The target is a colicin from Pseudomonadota.

Target sequence: MIFVTGLPDWLVACFRIALLGEIYQNIRAIAVGYSEGSELLIRYYLDREPTDFDRESAEIVITNLEAAITEVRLSKVDVECIYTSDLQRDLPPLSGFIYARREIS

Starting nanobody, numbered sequentially along the chain: EVQLVESGGGLVQPGGSLRLSCAASGFSFNIWAMSWVRQAPGKGLEWVSYISADGSTTNYADSVKGRFTISRDNSKNTLYLQMNSLRAEDTASYYCARLSYNYDTFDVWGQGTLVTVSS

This is the structural model for those sequences.
């Protein structure tokens, strides 16, 4: 799967809707990979080891996203949740970040 | 320094099995997607398999589906390739490779490990 560089505007708009009320304190950043084959990878970078809560929360966002998309049928949607203490600037953005927590060091 | 070091290659009869390992160091292995890529003698590079950073998603080339299994253990910074039902055409040097930030290329490579399947 090869991701495009940058996120299409329609997809960013859909994520804005899908993420309303779904951001919580442990999410450091959310990166999205999008391919020309309409494949989607949603990556949560967390400040703790993933729990069932984190995985369930990501599934809610997928549900919201699929309800918001009207123009394109996604062929594949995957999510992954990753604990990391790496600097935010060093986190792989895939096609681009859709959320980044303000971090004070 | 950033390193990938493959091991587990060798001589095996057709129908046999081998397990390749790739030890990663010098970078945060768990946030990087990985692939196996092979090169048969005198041939070009052929992508074999992919695994996402947390290991939840895998993909395979049609030529190896059902016979090869990619896996990773992020606590040990190690990538694996289980190869079963080996065939003569699987003879190649096998490389562990890290996908770039945007998944458009491989930006770190191991030295390779040779797998020979004798007929």

Nothing here has been measured in an assay: every structure and every effect on binding is a computed prediction.

Round 1 tries Tyr103Ile in CDR3, and by the model's reckoning the variant is a weaker binder than the starting design. Tyr103 rests against the target's Phe3 and Leu94 and hydrogen-bonds to its Arg43. With isoleucine, the model finds no reliable binding pose, perhaps because a short, branched side chain cannot replace the ring. Tyr103 stays.

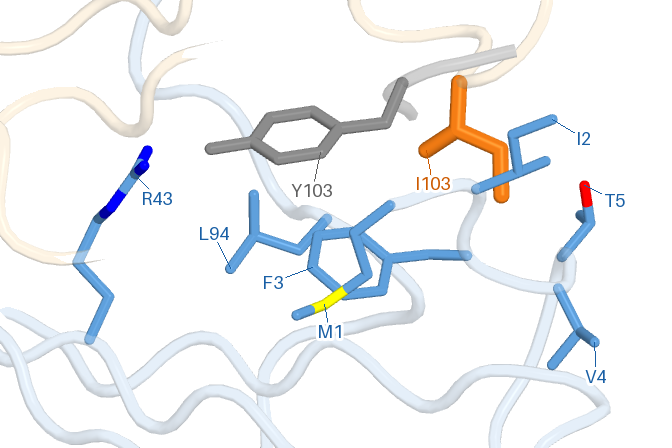
Tyr103Ile, with the old side chain in gray, the new one in orange and target residues, including Phe3, Arg43 and Leu94, in blue. In every panel, a dashed line is a polar contact in that particular model; the text follows the consensus of the predictions, so the two can differ.

Round 2 puts Ile31Arg/Asp54Glu in the binder: predicted to bind far more poorly than the starting design. In CDR1, Ile31 lies against the target's Tyr45 and Pro92, with its backbone hydrogen-bonded to Arg43. In CDR2, Asp54 contacts the target's Glu80. The double mutant cannot be placed with confidence, and this round alone cannot separate the two mutations. Neither is kept.

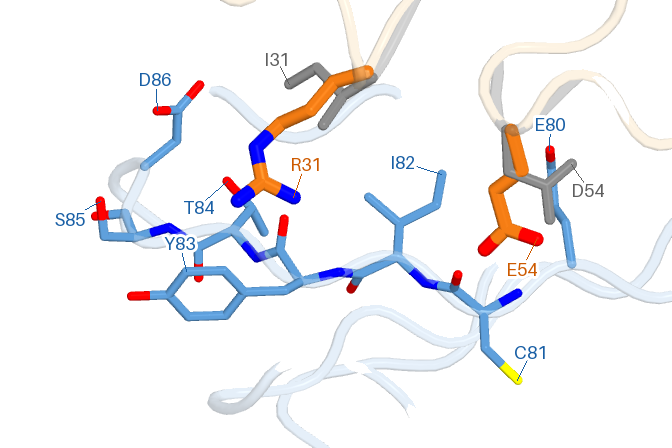
Ile31Arg/Asp54Glu laid onto the earlier design's pose, beside target residues Glu80 to Asp86.

In round 3, the Ile31Arg variant is expected to bind far less avidly than the starting design. Again no dependable pose emerges, so arginine is enough to do the damage by itself. A long, positive side chain probably fits badly against the target's Tyr45 and Pro92, with the positive Arg43 nearby. The starting design stands.

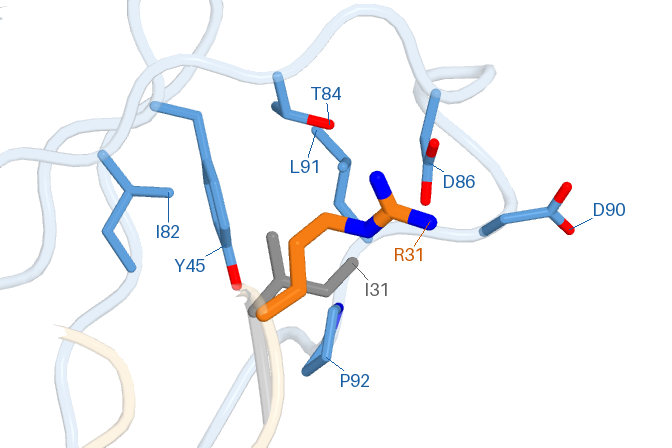
Ile31Arg laid onto the earlier design's pose, with target residues including Tyr45, Asp86 and Pro92.

If Ile31Phe is made, as in round 4, the nanobody is predicted to bind better than the starting design. Phe31 keeps the backbone hydrogen bond to the target's Arg43 and the packing against Tyr45 and Pro92, and also reaches Ile82, Thr84, Asp86 and Leu91. Elsewhere, the binder's Asp104 meets the target's Ile2, while binder residues Trp32 and Thr57 lose packing and Asp54 loses a backbone hydrogen bond. Fuller coverage of the patch seems to outweigh those losses, and this becomes the best design so far.

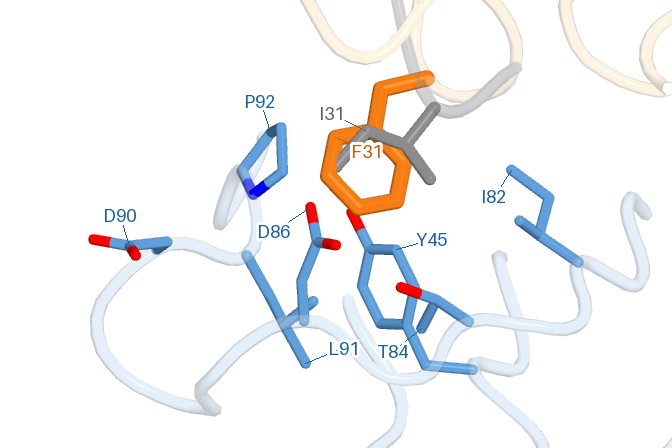
Ile31Phe among target residues Tyr45, Ile82, Thr84, Asp86, Leu91 and Pro92.

Round 5 tries Phe31Leu/Tyr103Phe, which the model rates a stronger binder than the best design so far. Leu31 gives up the target's Ile82 and Leu91 but holds the other contacts. Tyr103 by now lies against the target's Met1 and Phe3, and Phe103 does the same without a hydroxyl. The binder's Trp32 returns to target Pro92 and its Asp54 regains the backbone bond to target Glu80, though Asp104 loses its packing. Leucine may let the loops settle more comfortably, but neither mutation can be credited alone. Both are carried forward.

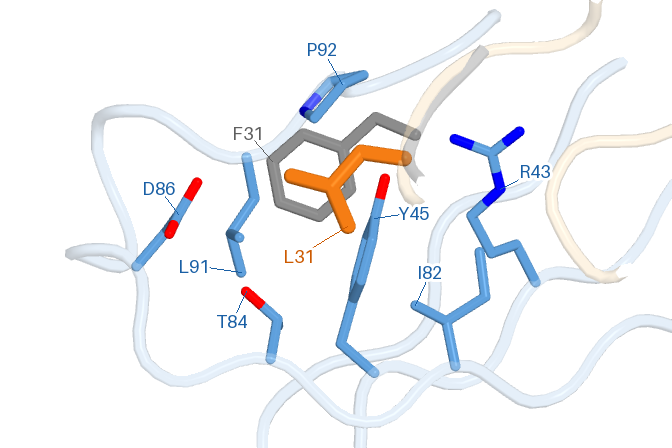
Phe31Leu with target residues including Arg43, Tyr45, Thr84, Asp86 and Pro92.

Round 6 puts Asn102Trp in the binder: predicted to be a far poorer binder than the best design so far. The backbone of Asn102 hydrogen-bonds to the backbone of the target's Phe3. Tryptophan leaves the pose uncertain, possibly because so large a ring is hard to accommodate where two main chains come together. Asn102 stays.

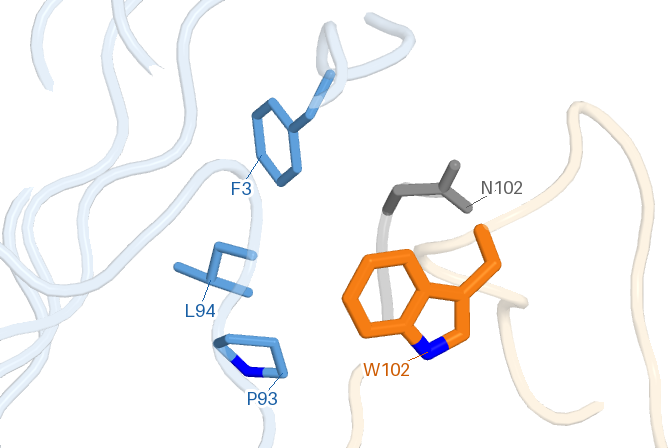
Asn102Trp laid onto the earlier design's pose, near target residues Phe3, Pro93 and Leu94.

In round 7, the Asn102Leu/Asp104Arg variant is expected to bind much less avidly than the best design so far. Beforehand, Asn102 pairs with the backbone of the target's Phe3, and Asp104 only grazes the target's Ile2. The variant has no trustworthy pose, so contacts cannot show whether the hydrophobic side chain, the charge reversal or both are responsible. Both are dropped.

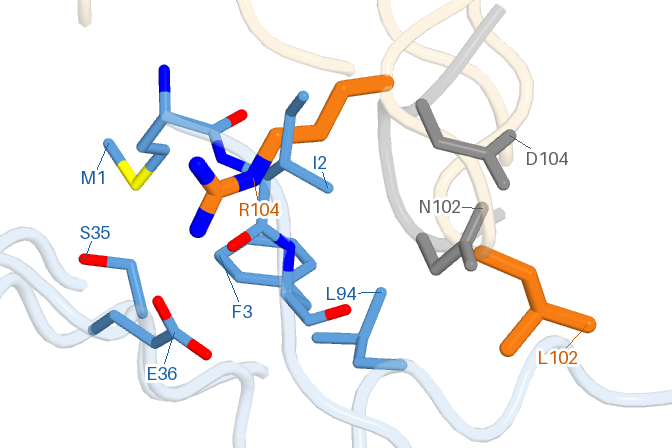
Asn102Leu/Asp104Arg laid onto the earlier design's pose, with target residues including Met1, Ile2, Phe3 and Leu94.

If Asn30Tyr/Ala53Tyr is made, as in round 8, predicted binding is far worse than for the best design so far. Asn30 hydrogen-bonds to the backbone of the target's Tyr83, and the backbone of Ala53 to the target's Glu80. With both tyrosines, the model cannot settle on a pose. These close polar contacts along a target strand may leave little room for rings, though either mutation could be at fault. Neither is kept.

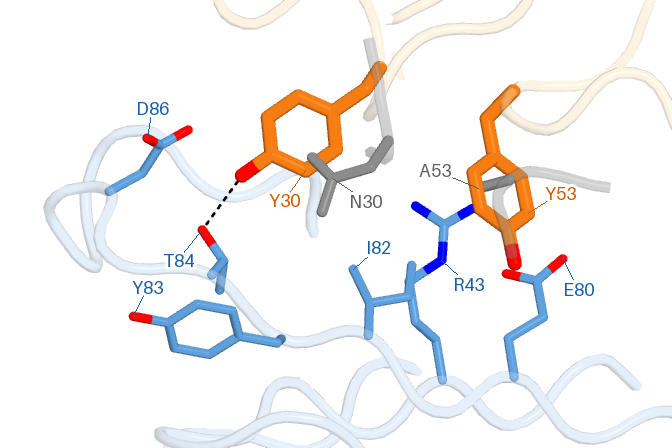
Asn30Tyr/Ala53Tyr with target residues including Arg43, Glu80, Ile82 and Tyr83.

Round 9 tries Asp54Ser, by the model's reckoning a stronger binder than the best design so far. Asp54 hydrogen-bonds to the backbone of the target's Cys81, but holds a negative charge close to Glu80. Serine gives up the Cys81 bond, keeps the packing and backbone bond to Glu80, and adds a side-chain hydrogen bond to it. The binder's Ser52 now bonds to Glu80 too, while its Thr57 and Phe103 meet the target's Asp78 and Leu41, respectively. Trading repulsion for a hydrogen bond is the likely benefit, and Ser54 is carried forward.

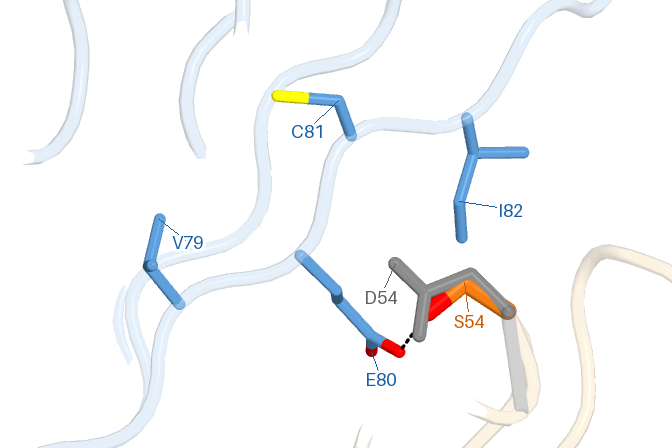
Asp54Ser beside target residues Val79, Glu80, Cys81 and Ile82.

Round 10 puts Ser54Arg in the binder: modelled as a far poorer binder than the best design so far. Arginine might seem a natural partner for the target's Glu80, yet it merely lies against Glu80 and Ile82, loses serine's hydrogen bonds and brings its charge near the target's Arg55. The packing just gained by binder residues Thr57 and Phe103 also disappears. Bulk and a new repulsion probably both count against it, and Ser54 stays.

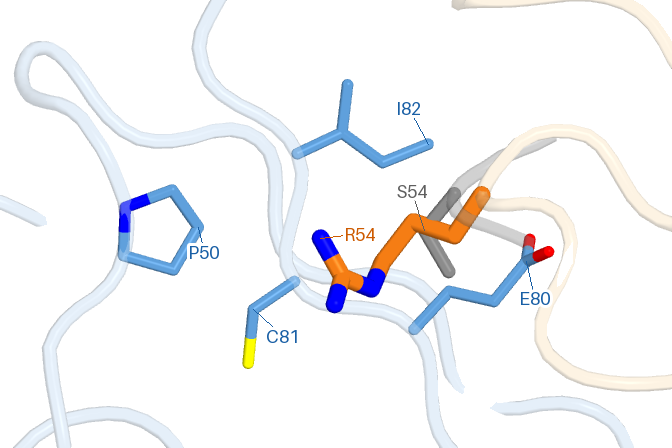
Ser54Arg with target residues Pro50, Glu80, Cys81 and Ile82.

In round 11, the Phe106Tyr variant is predicted to bind about as well as the best design so far. Neither ring at this CDR3 position makes lasting contact with the target, so the added hydroxyl apparently has nothing there to engage. The mutation is not adopted.

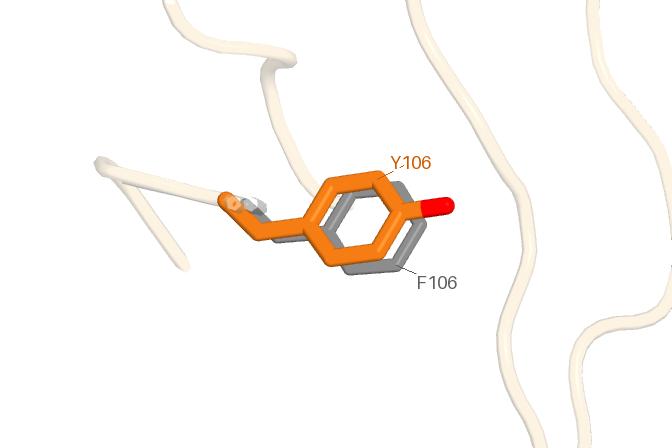
Phe106Tyr, with no target residue close enough to be drawn.

If Tyr101Ile is made, as in round 12, the nanobody is expected to bind about as well as the best design so far. Tyr101 spreads across the target's Pro92, Pro93 and Leu94, whereas isoleucine reaches only Pro93. Next door, the binder's Asn102 gains packing against the target's Phe3 and a further hydrogen bond to its backbone, which may offset the loss. With no clear gain, Tyr101 stays.

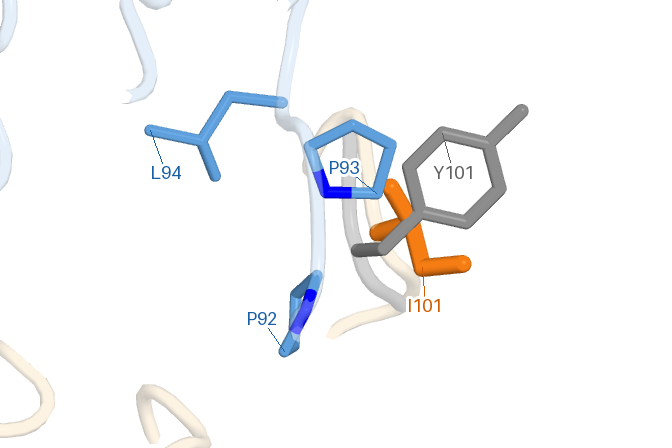
Tyr101Ile beside target residues Pro92, Pro93 and Leu94.

Round 13 tries Ser54Phe, which the model rates a much weaker binder than the best design so far. Serine's hydroxyl bonds to the target's Glu80, while phenylalanine has no such group and yields no convincing pose. Together with the arginine result, this suggests that the site suits a small polar residue and tolerates bulk badly. Ser54 is retained.

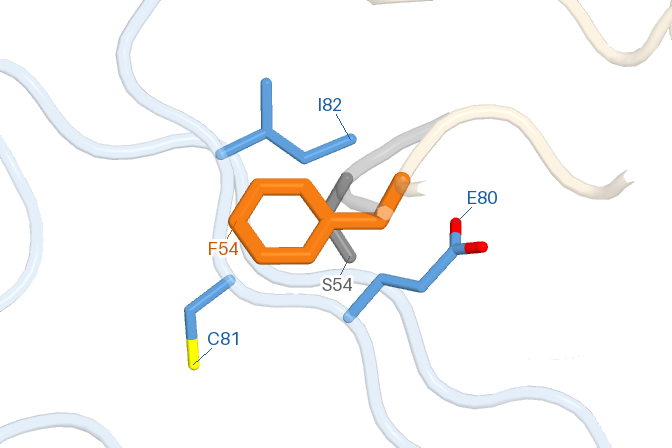
Ser54Phe with target residues Glu80, Cys81 and Ile82.

Round 14 puts Ser54Gly/Asp104Glu in the binder: predicted to be a poorer binder than the best design so far. Gly54 keeps only the backbone bond to the target's Glu80, and the binder's Ser52 loses its bond there. Glu104 makes fuller contact with the target's Ile2, but binder residues Thr57 and Tyr101 come away from target Asp78 and Pro92, respectively. The thinner network around Glu80 is a plausible cause, although neither mutation is tested alone. Both are dropped.

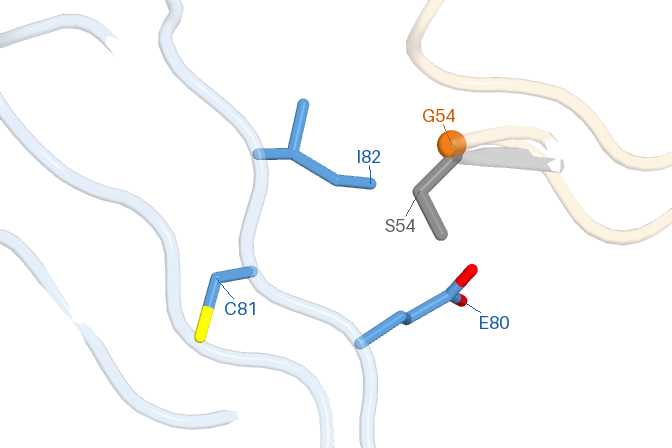
Ser54Gly with target residues Glu80, Cys81 and Ile82.

In round 15, the Thr57Lys variant is expected to bind less avidly than the best design so far. Lysine preserves threonine's packing against the target's Asp78 and adds a salt bridge to it, so the contacts do not explain the result. In general, an exposed salt bridge may not repay the cost of desolvating and ordering a flexible side chain. Thr57 stays.

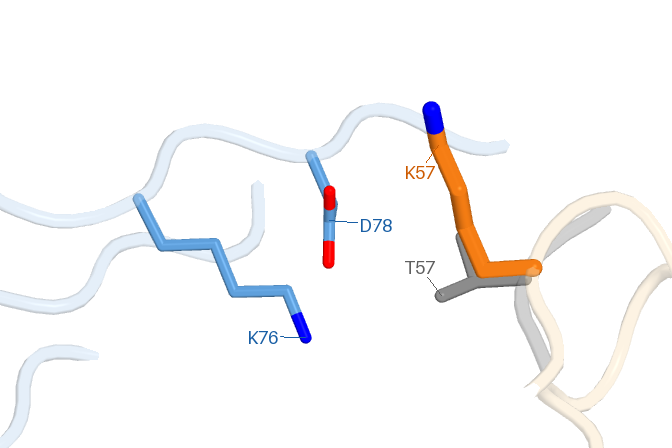
Thr57Lys near target residues Lys76 and Asp78.

If Leu31Ile/Ser100Asn is made, as in round 16, computed binding is worse than for the best design so far. Ile31 retains the target's Arg43, Tyr45, Thr84 and Pro92 but no longer reaches Asp86, and the binder's Tyr101 loses target Leu94. Position 100 has no persistent target contact with either side chain. Leucine's shape may suit the patch better, but an indirect effect of Asn100 on CDR3 cannot be excluded. Neither mutation is kept.

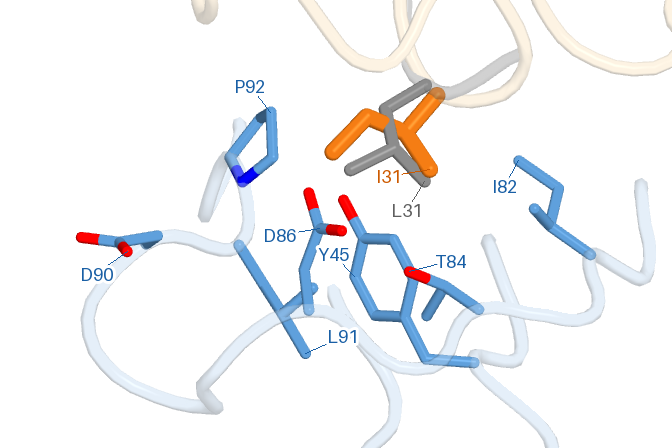
Leu31Ile with target residues including Tyr45, Thr84, Asp86 and Pro92.

Round 17 tries Phe103Val, by the model's reckoning a far weaker binder than the best design so far. Phe103 nestles against the target's Met1, Phe3 and Leu41, whereas valine holds on to none of them. The binder also loses the backbone bond from Asn102 to target Phe3 and the packing of Thr57, although Asp104 gains contact with target Ile2. As in round 1, a small branched residue seems unable to stand in for the ring. Phe103 stays.

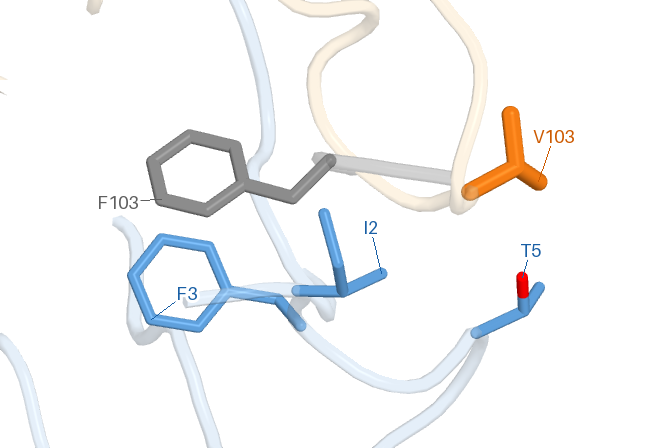
Phe103Val, with the old binder laid onto the new pose, near target residues Ile2, Phe3 and Thr5.

Round 18 puts Leu31Glu in the binder: predicted to bind far more poorly than the best design so far. Glutamate keeps the target's Arg43 and Pro92 and hydrogen-bonds to Thr84, but it loses Tyr45 and places a negative charge beside Asp86. Binder residues Tyr101 and Phe103 also part from target Pro92 and Leu41, respectively. Repulsion and lost hydrophobic packing probably outweigh the new bond, and Leu31 stays.

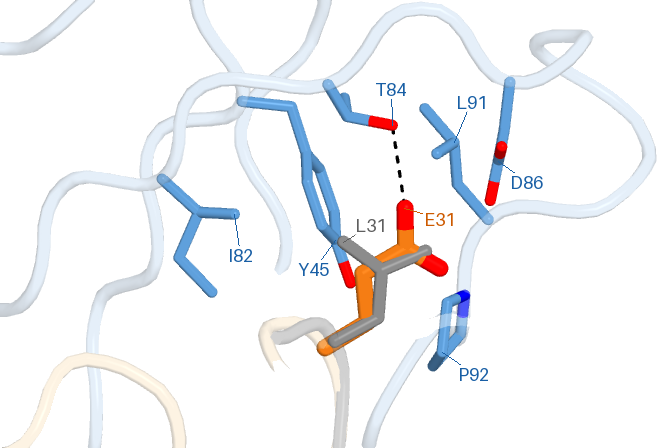
Leu31Glu with target residues including Tyr45, Thr84, Asp86 and Pro92.

In round 19, the Ser52Val/Asn102Asp variant is expected to bind about as well as the best design so far. Val52 replaces a hydrogen bond to the target's Glu80 with packing, Asp102 preserves the backbone pairing with target Phe3, and the binder's Asp104 settles against target Ile2. Both mutations may be tolerated because they change size only modestly, or their effects may cancel. They are not adopted.

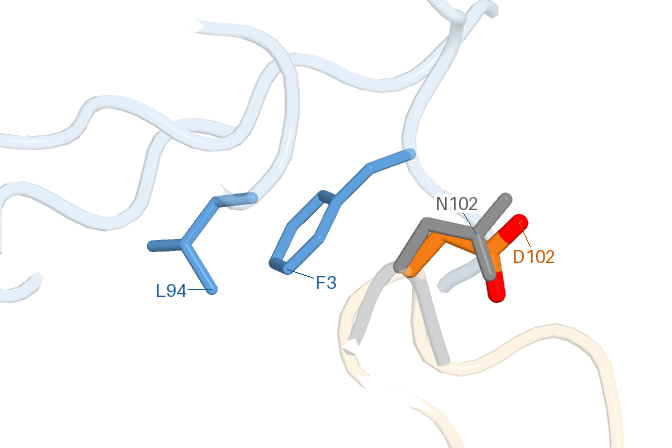
Asn102Asp beside target residues Phe3 and Leu94.

The best design overall is the one from round 9, which carries Ile31Leu/Asp54Ser/Tyr103Phe relative to the start. It is predicted to bind far better than the starting nanobody, and its interface is modelled with confidence.

Final sequence: EVQLVESGGGLVQPGGSLRLSCAASGFSFNLWAMSWVRQAPGKGLEWVSYISASGSTTNYADSVKGRFTISRDNSKNTLYLQMNSLRAEDTASYYCARLSYNFDTFDVWGQGTLVTVSS

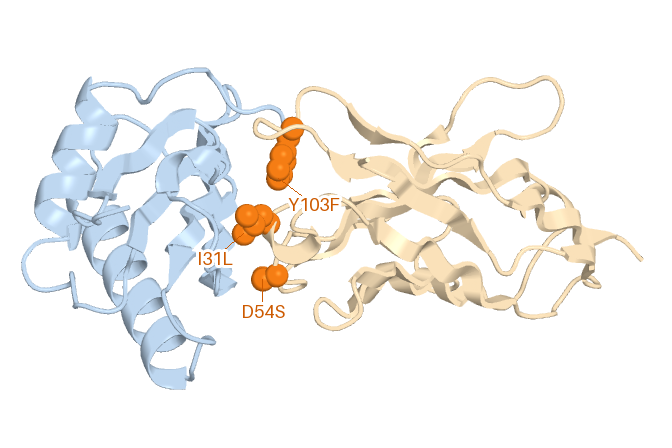
The whole final complex, with the target in pale blue, the binder in pale orange and the side chains of Ile31Leu/Asp54Ser/Tyr103Phe as orange spheres.

The predictions favor a binder that engages this target with all three CDRs. In CDR1, position 31 calls for a hydrophobic side chain against the target's Tyr45, Thr84, Asp86 and Pro92, with its backbone bonded to Arg43. Phenylalanine improves on isoleucine, and leucine does better still when paired with Phe103. Around it, binder residues Ser28 and Asn30 hydrogen-bond to the target's Asp86 and Tyr83 backbone, respectively, and Trp32 helps cover target Pro92.

In CDR2, the predictions favor small, uncharged residues around the target's Glu80. Serine is the best residue tried at binder position 54, probably because it donates a hydrogen bond without adding bulk or charge. The binder's Ser52 and Ala53 backbone also bond to Glu80, while its Ser56 and Thr57 follow the same target strand to Val79 and Asp78.

In CDR3, they favor an aromatic ring at 103 against the target's Met1, Phe3 and Leu41, and a compact polar residue at 102 whose backbone pairs with that of target Phe3. Position 101, over the target's Pro92 to Leu94 loop, accepts tyrosine or isoleucine, and 106 accepts phenylalanine or tyrosine.

The mutations to avoid, on these predictions, are a charge of either sign at 31, an acidic or bulky residue at 54, tryptophan at 102 and a small branched residue at 103. Tyrosines at 30 and 53 together also fare badly. Nor does it help simply to face the target's acidic residues with positive ones, since both Arg54 and Lys57 weaken predicted binding.